Mutations in a minibinder for dynein light chain

The target was dynein light chain from leotiomyceta.

Target sequence: MADKQPETPAPRQKLEAHIKSADMAEEMQQESIDIAQEAMSKFTIEKDIAQHIKRTFDERKGPTWHCIVGRNFGSFVTHETKHFIYFYLGHCAILLFKTQ

Starting binder sequence: GRPRIYRGEEGVEMIFEEVEEPLIVEAYVEVDEDHYYVRLPVEVDGRPFNLVVIVRESELEEFENLSDEEILEVIRRRAAEHGINVPLRLLPPQ

Folding the sequences together gives this model.
């Protein structure tokens, strides 16, 4: 049963972030990591994580963003310049990019 | 794991996320009304991956009558047009 709140002030567990490839302004790269951290703190299912990240970026940066979360995937990406990041967060690979 | 990243011309990349432990994990893509994805089981240098490609709805008619092998050939050709030559091989469905 994992429905209890933490009972002591402990530092929030943040997953280690490792950027593997980026064509993106550094401020937006950090924003991508922060939003992904938030998504992974709220959801455990990769589909829900990807949905949260994509929808948050669509709302804040305009459509259309695409997000892939998982392991053992490949992808062929054509993206808008300065709008592509591929990074690890914990044990998940996260690919986030904009088209149009 | 070490990712395999093949970059082409500006804005075009092919990526394979490689892990040390063999796991069958589906990549999850959130799509909207104008975008879909194509998912193909492929092999690169003896390792299996789920190749995921985001396509626009306007491209979907191009793909709807193609076999998986024909779709992979389209992807190979598009990648090659942007300078990416990866030996992709279609795997049987799992």
């Amino acid at each position: 049963m994992a429905d209890k709140q933490p009972e002591t002030p402990a530092p929030r567990q943040k997953l280690e972030a490792h950027i593997k490839s980026a064509d993106m302004a550094e401020e937006m790269q950090q924003e991508s990591i922060d939003i992904a951290q938030e998504a992974m703190s709220k959801f455990t299912i990769e589909k829900d994580i990807a949905q949260h990240i994509k929808r948050t970026f669509d709302e804040r940066k305009g459509p259309t963003w695409h997000c892939i979360v998982g392991r053992n995937f490949g992808s062929f990406v054509t993206h808008e310049t300065k709008h592509f990041i591929y990074f690890y967060l914990g044990h998940c690979a996260i690919l986030l990019f904009k088209t149009q | 794991g070490r990712p395999r990243i093949y970059r082409g011309e500006e804005g075009v990349e092919m990526i394979f996320e490689e892990v040390e432990e063999p796991l069958i994990v589906e990549a999850y893509v959130e799509v909207d009304e104008d975008h879909y994805y194509v998912r193909l089981p492929v092999e690169v240098d003896g390792r299996p991956f789920n190749l995921v490609v985001i396509v626009r709805e306007s491209e979907l008619e191009e793909f709807e009558n193609l076999s998986d092998e024909e779709i992979l050939e389209v992807i190979r050709r598009r990648a090659a047009e942007h300078g990416i030559n990866v030996p992709l091989r279609l795997l049987p469905p799992q």

All structures and outcomes were computed rather than measured, with each mutation's effect inferred from a prediction of the complex.

The first step gave the binder serine in place of Gly11, serine in place of Leu51 and valine in place of Ile54. The model predicted severely impaired binding, and the starting design remained the running best. The backbone of loop residue Gly11 had hydrogen-bonded to that of the target's His79. In the binder's fifth strand, Leu51 had rested against the target's Gly74 and Ser75, and Ile54 against its His66 and Phe97. Shrinking both side chains may have removed useful nonpolar surface, but the variant could not be placed reliably on the target.

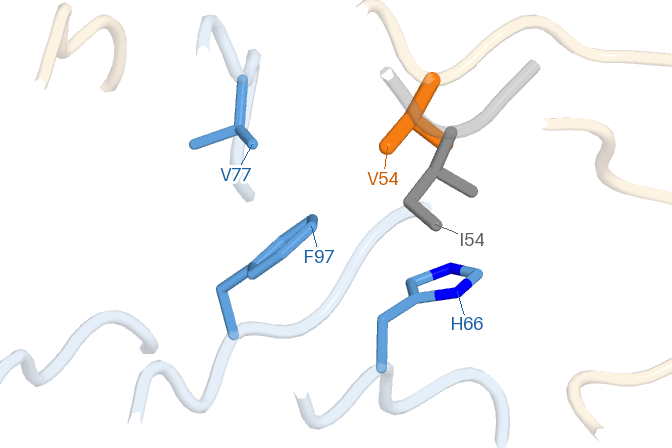
Valine in place of binder Ile54 near the target's His66, Val77 and Phe97, with the old side chain gray, the new one orange and target residues blue. These views use one predicted model apiece and draw its polar contacts as dashes; some don't hold up in repeat predictions, and the text doesn't count them.

With tryptophan in place of Ile15, in the binder's second strand, the interface was predicted to bind worse, and the mutation was dropped. Isoleucine had paired its backbone with the target's Ser75 and laid its side chain on the target's Phe84 and Tyr86. No dependable complex emerged with tryptophan. Backbone pairing fixes the direction of a side chain, so the larger indole ring probably had little room to escape those aromatic neighbors.

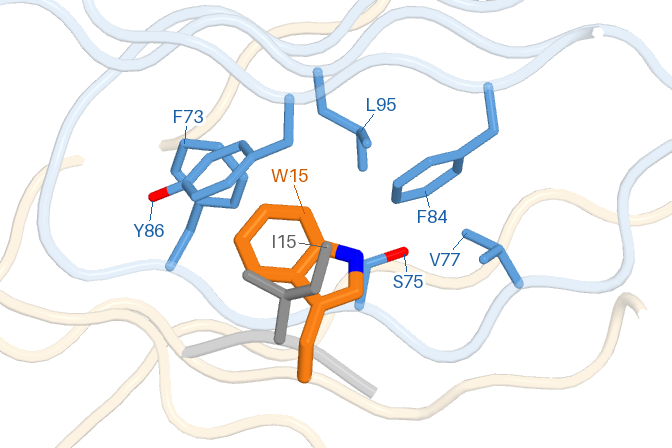
Tryptophan in place of binder Ile15, with the target's Ser75, Phe84 and Tyr86.

The next variant had isoleucine in place of Glu13, tyrosine in place of Glu30 and isoleucine in place of Val53. Its affinity was estimated to be higher, and it became the running best. Binder Ile13 kept the backbone bond to the target's Val77 and the contact with its Phe84, and added packing against Val77, as suits a nonpolar side chain. In the third strand, binder Tyr30 gave up glutamate's salt bridge to the target's Arg55 and hydrogen bond to its Gln51. It lay instead along Gln51, Lys54 and Arg55 of that helix, hydrogen-bonding to the arginine. Such long side chains offer hydrocarbon stems on which a ring can rest. Binder Ile53 only grazed the target's Phe76, where valine had packed. No single mutation could be credited.

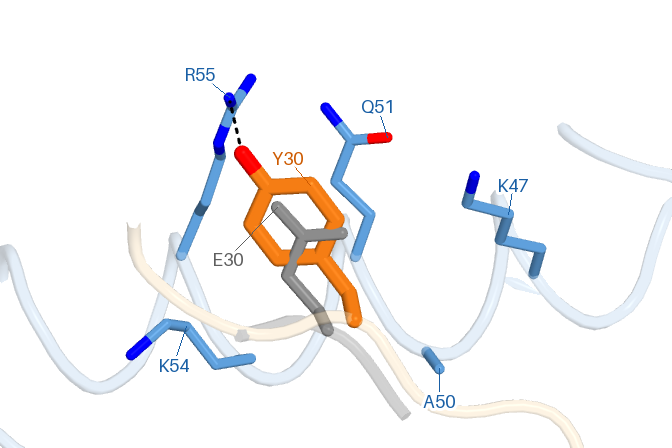
Tyrosine in place of binder Glu30, with the target's Gln51, Lys54 and Arg55.

Aspartate in place of Glu10, phenylalanine in place of Tyr30 and histidine in place of Arg78 made a far worse binder in prediction, and none was kept. The binder's Glu10 had only brushed the target's Thr78, while its helical Arg78 had leaned on the target's Phe76. Phenylalanine lacked the hydroxyl available to Tyr30 for bonding with the target's Arg55. With the variant's placement uncertain, the loss could not be traced to any one of these.

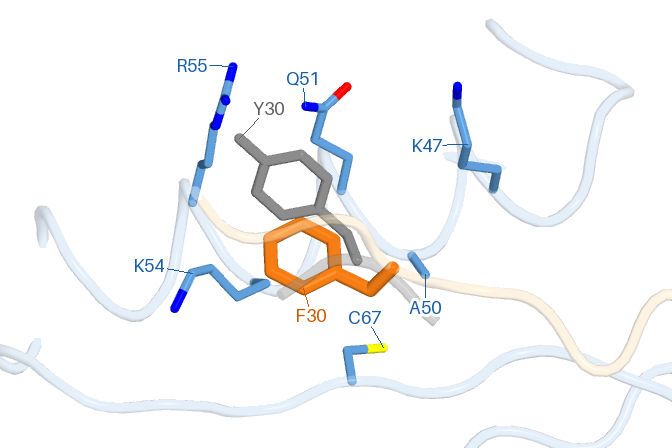
Phenylalanine in place of binder Tyr30, with the target's Gln51, Lys54 and Arg55.

For leucine in place of Ile5, asparagine in place of Phe49 and tyrosine in place of Arg56, the model predicted greatly impaired binding and offered no trustworthy complex. The running best stood. The binder's Ile5 and Arg56 had made only glancing contacts, whereas its Phe49 had packed against the target's Asn72 and Phe73. Exchanging that ring for a small polar amide was a plausible, though unisolated, cause.

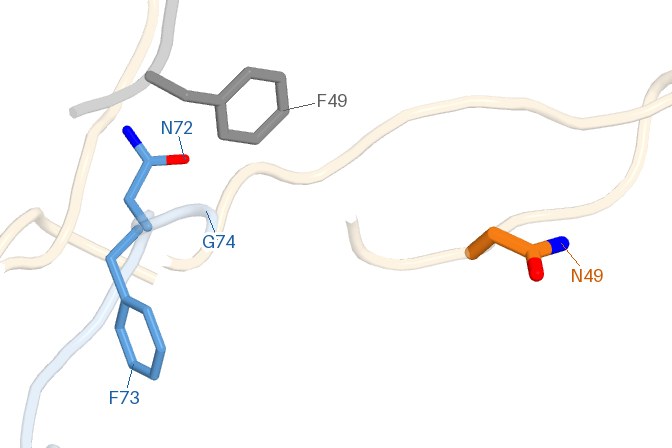
Asparagine in place of binder Phe49, overlaid on the earlier design's pose, with the target's Asn72, Phe73 and Gly74.

With arginine in place of Glu17, proline in place of Ile24 and isoleucine in place of Val38, the interface was predicted to bind better, and all three were carried forward. Binder Glu17, in the second strand, had hydrogen-bonded to the target's Tyr88 and the backbone of its Asn72. Arginine bonded instead to the backbone of the target's Arg71 and His91, while preserving the pairing with Phe73 and the packing on Tyr88 and Ala93. Its long reach and hydrogen-bond donors suit exposed backbone carbonyls, which may explain the gain. Binder Pro24 just reached the target's Asn72 and Ile38 made no lasting contact, though either could have acted through the fold.

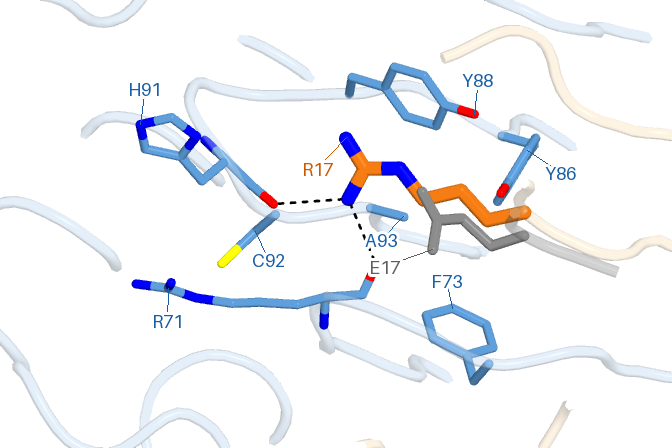
Arginine in place of binder Glu17, with the target's Arg71, Phe73, Tyr88 and His91.

A variant with arginine in place of Glu10, arginine in place of Glu26 and glutamate in place of Ala79 had an estimated affinity far below that of the running best, and was discarded. Both original glutamates sat in binder loops and scarcely met the target. Binder Ala79, however, had sat against the target's Phe76, where a larger, charged side chain might be hard to accommodate. No reliable complex was available to separate this from the two charge reversals.

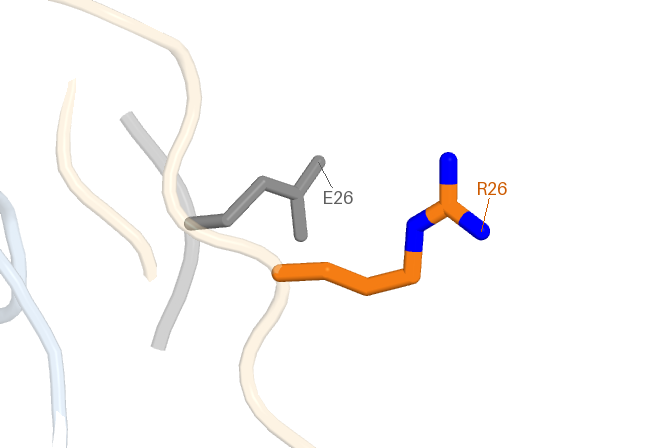
Arginine in place of binder Glu26, with no target residue near enough to be drawn.

Histidine in place of Arg17 together with lysine in place of Leu23 gave a much worse predicted binder, and was not adopted. Binder His17 retained the bond to the backbone of the target's Arg71 and gained bonds to its Tyr86 and Tyr88, but lost the one to His91. In the nearby binder loop, Leu23 had made a backbone hydrogen bond to the target's Asn72, which lysine hardly touched. The bonds to the tyrosines evidently did not compensate for what the two mutations cost.

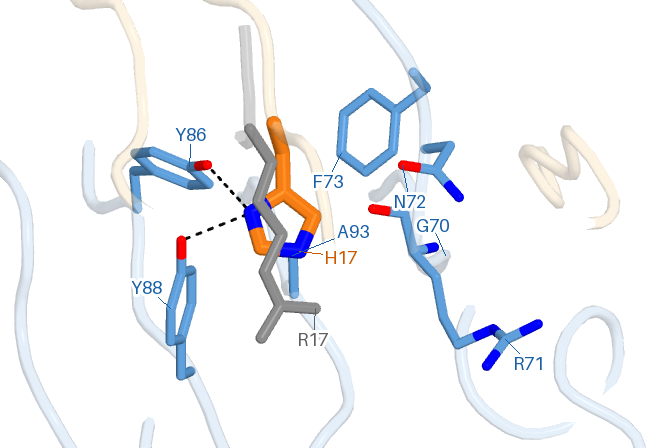
Histidine in place of binder Arg17, with the target's Arg71, Tyr86 and Tyr88.

The model's prediction for alanine in place of Leu23 and arginine in place of Ala79 was sharply impaired binding, so the running best was unchanged. No credible complex formed to show what became of binder Leu23's bond to the target's Asn72, or Ala79's contact with its Phe76. Both charges had now fared poorly at position 79, suggesting a need for something small and nonpolar, though neither was tested alone.

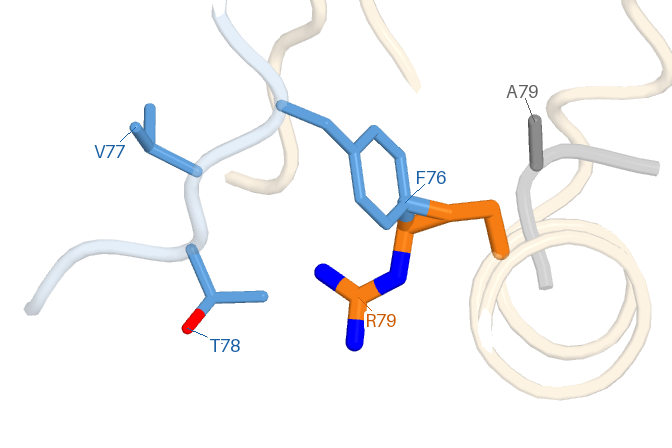
Arginine in place of binder Ala79, with the target's Phe76, Val77 and Thr78.

With alanine in place of Pro3 and proline in place of Tyr37, the interface was expected to bind better, and this variant became the running best. In the binder's first strand, Pro3 had touched the target's Lys20, Tyr86 and Tyr88, and alanine kept only the packing on Lys20. Position 37, in the fourth strand, had no steady target contact before or after. These contacts did not explain the gain. Alanine does restore a backbone hydrogen-bond donor, and later models of the running best showed binder Ala3 bonding through its backbone to the target's Tyr88.

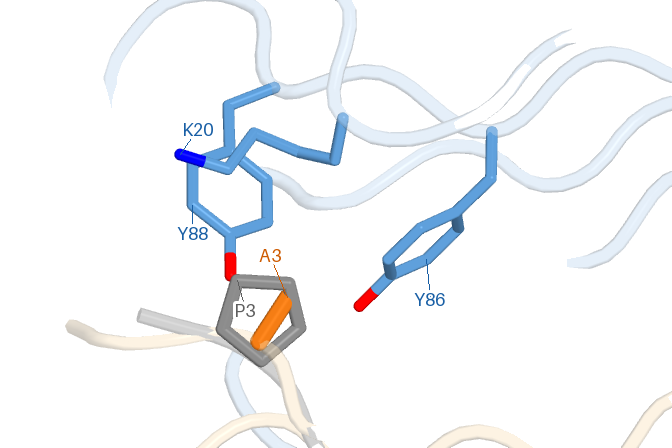
Alanine in place of binder Pro3, with the target's Lys20, Tyr86 and Tyr88.

The affinity of the variant with alanine in place of Arg39 was estimated to exceed that of the running best, and the mutation was kept. Neither side chain at this position in the binder's fourth strand made steady contact with the target. The gain belonged to this mutation alone but was presumably indirect, perhaps through the binder's fold or net charge.

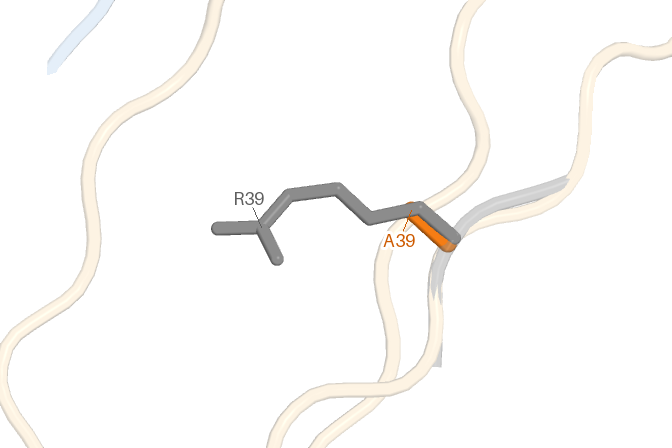
Alanine in place of binder Arg39, with no target residue near enough to be drawn.

Histidine in place of Gly11 with isoleucine in place of Val19 brought essentially no predicted change in binding, and the running best was retained. Binder His11 preserved the backbone bond to the target's His79 and added packing against His79 and Thr81. Binder Ile19 met the target's Asn72 as valine had, while Ala3 lost its bond to the target's Tyr88. Position 11 could therefore accept a side chain, but the added contact brought no net benefit.

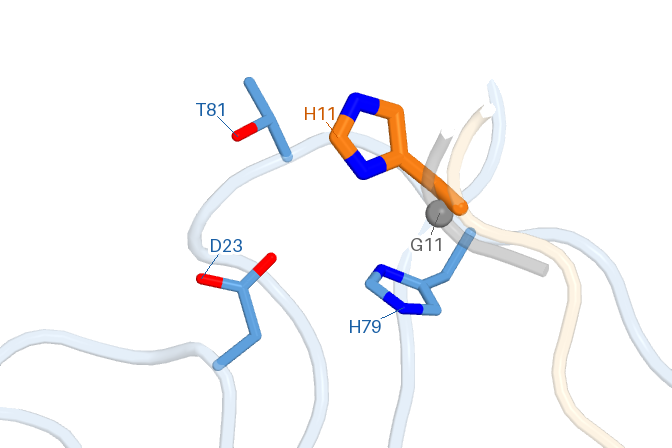
Histidine in place of binder Gly11, with the target's Asp23, His79 and Thr81.

For isoleucine in place of Ala3 and glycine in place of Tyr30, the model predicted impaired binding, and both were dropped. Binder Ile3 added contact with the target's Tyr86 but lacked the backbone bond to its Tyr88. Binder Gly30 gained a backbone bond to the target's Cys67, yet left Gln51, Lys54 and Arg55 without the ring that had covered them. The lost packing may have outweighed the new bond.

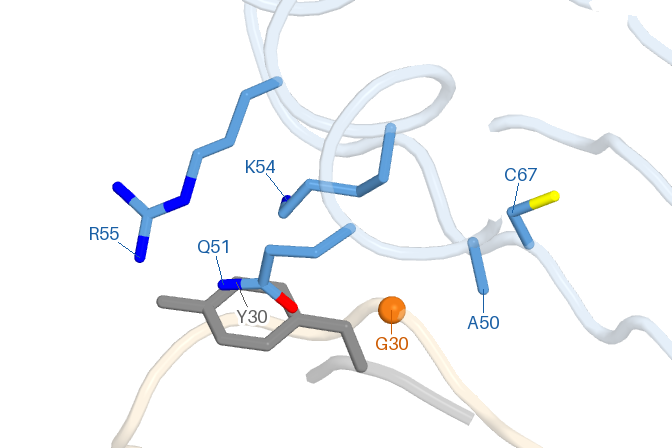
Glycine in place of binder Tyr30, with the target's Gln51, Lys54, Arg55 and Cys67.

With alanine in place of Val19, histidine in place of Tyr30 and tyrosine in place of Arg78, the interface was predicted to bind far worse, and the variant was set aside. Binder Ala19 no longer held the target's Asn72. Binder His30 left the target's helix and only skimmed its His66, Cys67 and Ile68, while Ala3 again lost its bond to the target's Tyr88. Binder Tyr78 kept contact with the target's Phe76 and added Thr78, apparently too little to offset these losses.

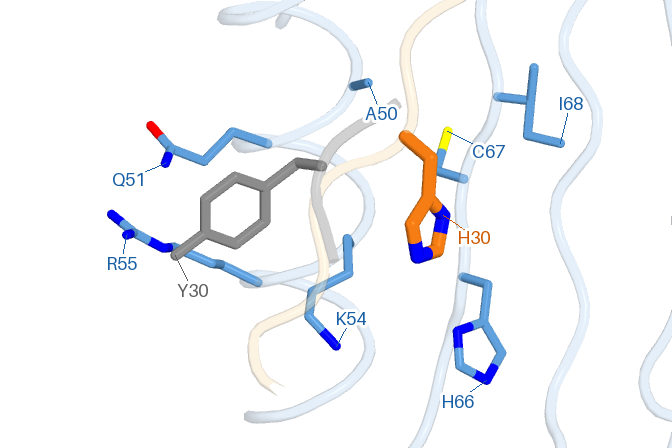
Histidine in place of binder Tyr30, with the target's Gln51, Lys54, Arg55, His66, Cys67 and Ile68.

Another variant carried proline in place of Ala3, glutamate in place of Arg17 and histidine in place of Ile53. Its estimated affinity was much lower than that of the running best, which stood. Binder Pro3 lacked the backbone bond to the target's Tyr88. Binder Glu17, like histidine earlier, bonded to the target's Tyr86 and Tyr88, but it lost arginine's bonds to the backbone of Arg71 and His91. Binder His53 still packed on the target's Phe76 and added a bond to its backbone. The result fitted a benefit from the two residues that had been reverted, although His53 might have shared the blame.

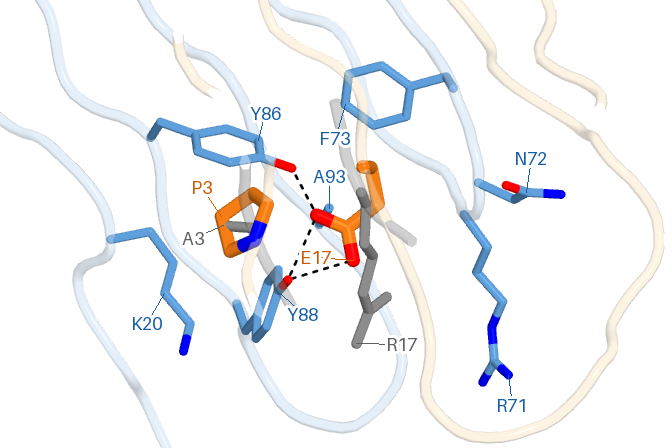
Glutamate in place of binder Arg17 and proline in place of binder Ala3, with the target's Lys20, Arg71, Tyr86 and Tyr88.

Glutamine in place of Phe16 made a far worse binder in the calculations, and was not kept. The phenyl ring, in the binder's second strand, had covered the target's Gly74, which glutamine scarcely reached. Binder Leu51 also lost contact with Gly74, and Ala3 lost its hold on the target's Lys20 and Tyr88, although binder Arg17 and Phe49 gained some packing. Glycine leaves a flat stretch of backbone exposed, which a broad ring probably covered better than a flexible amide could.

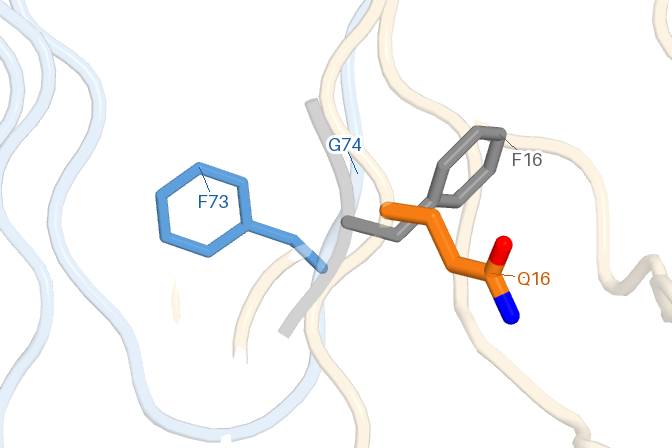
Glutamine in place of binder Phe16, with the target's Phe73 and Gly74.

For alanine in place of Gly11 and phenylalanine in place of Arg78, the model predicted heavily impaired binding, with no convincing complex, and neither was adopted. Binder Gly11 had bonded to the backbone of the target's His79, and Arg78 had packed on its Phe76. Since histidine had been tolerated at position 11, suspicion fell more on the loss of Arg78, whose every replacement had been part of a large predicted decline.

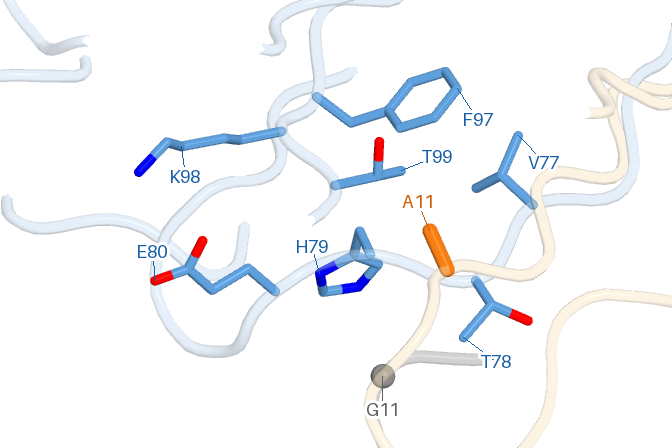
Alanine in place of binder Gly11, overlaid on the earlier design's pose, with the target's Thr78, His79 and Glu80.

The best design overall was the one completed by alanine in place of Arg39. It also carried Ala3, Ile13, Arg17, Pro24, Tyr30, Pro37, Ile38 and Ile53. It was predicted to bind far better than the starting design, with a confidently modelled interface.

Final binder sequence: GRARIYRGEEGVIMIFREVEEPLPVEAYVYVDEDHYPIALPVEVDGRPFNLVIIVRESELEEFENLSDEEILEVIRRRAAEHGINVPLRLLPPQ

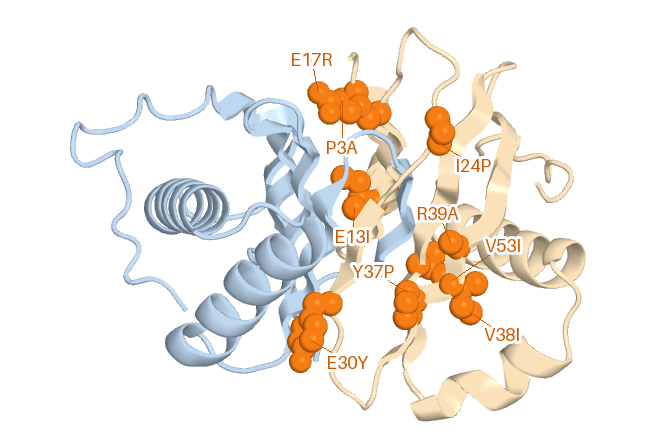
The whole final complex, with the target pale blue, the binder pale orange and side chains that differ from the start as orange spheres.

The predictions favored a binder that paired backbone to backbone with the target's strands: binder positions 11, 13 and 15 with His79, Val77 and Ser75, positions 50 and 52 with Gly74, and position 28 with Val69. On that frame they favored isoleucines at binder positions 13 and 15 against the target's Phe84 and Tyr86, and phenylalanine at 16 over its Gly74. The target's Phe76 was enclosed by the binder's Val12, Met14, Ile53, Ile75, Arg78 and Ala79, a largely nonpolar cradle. At the edges, the favored designs had arginine at 17 reaching the target's backbone at Arg71 and His91, tyrosine at 30 along the target's helix, and alanine at 3 beside its Lys20. Away from the interface, alanine was preferred to arginine at 39.

The clearest things to avoid were the bulk of tryptophan at binder position 15 and the polarity of glutamine at 16, each tested alone. Less certainly, because those mutations came in groups, the predictions disfavored charge at 79, replacement of Leu23, Tyr30 or Arg78, and smaller side chains at 49, 51 and 54.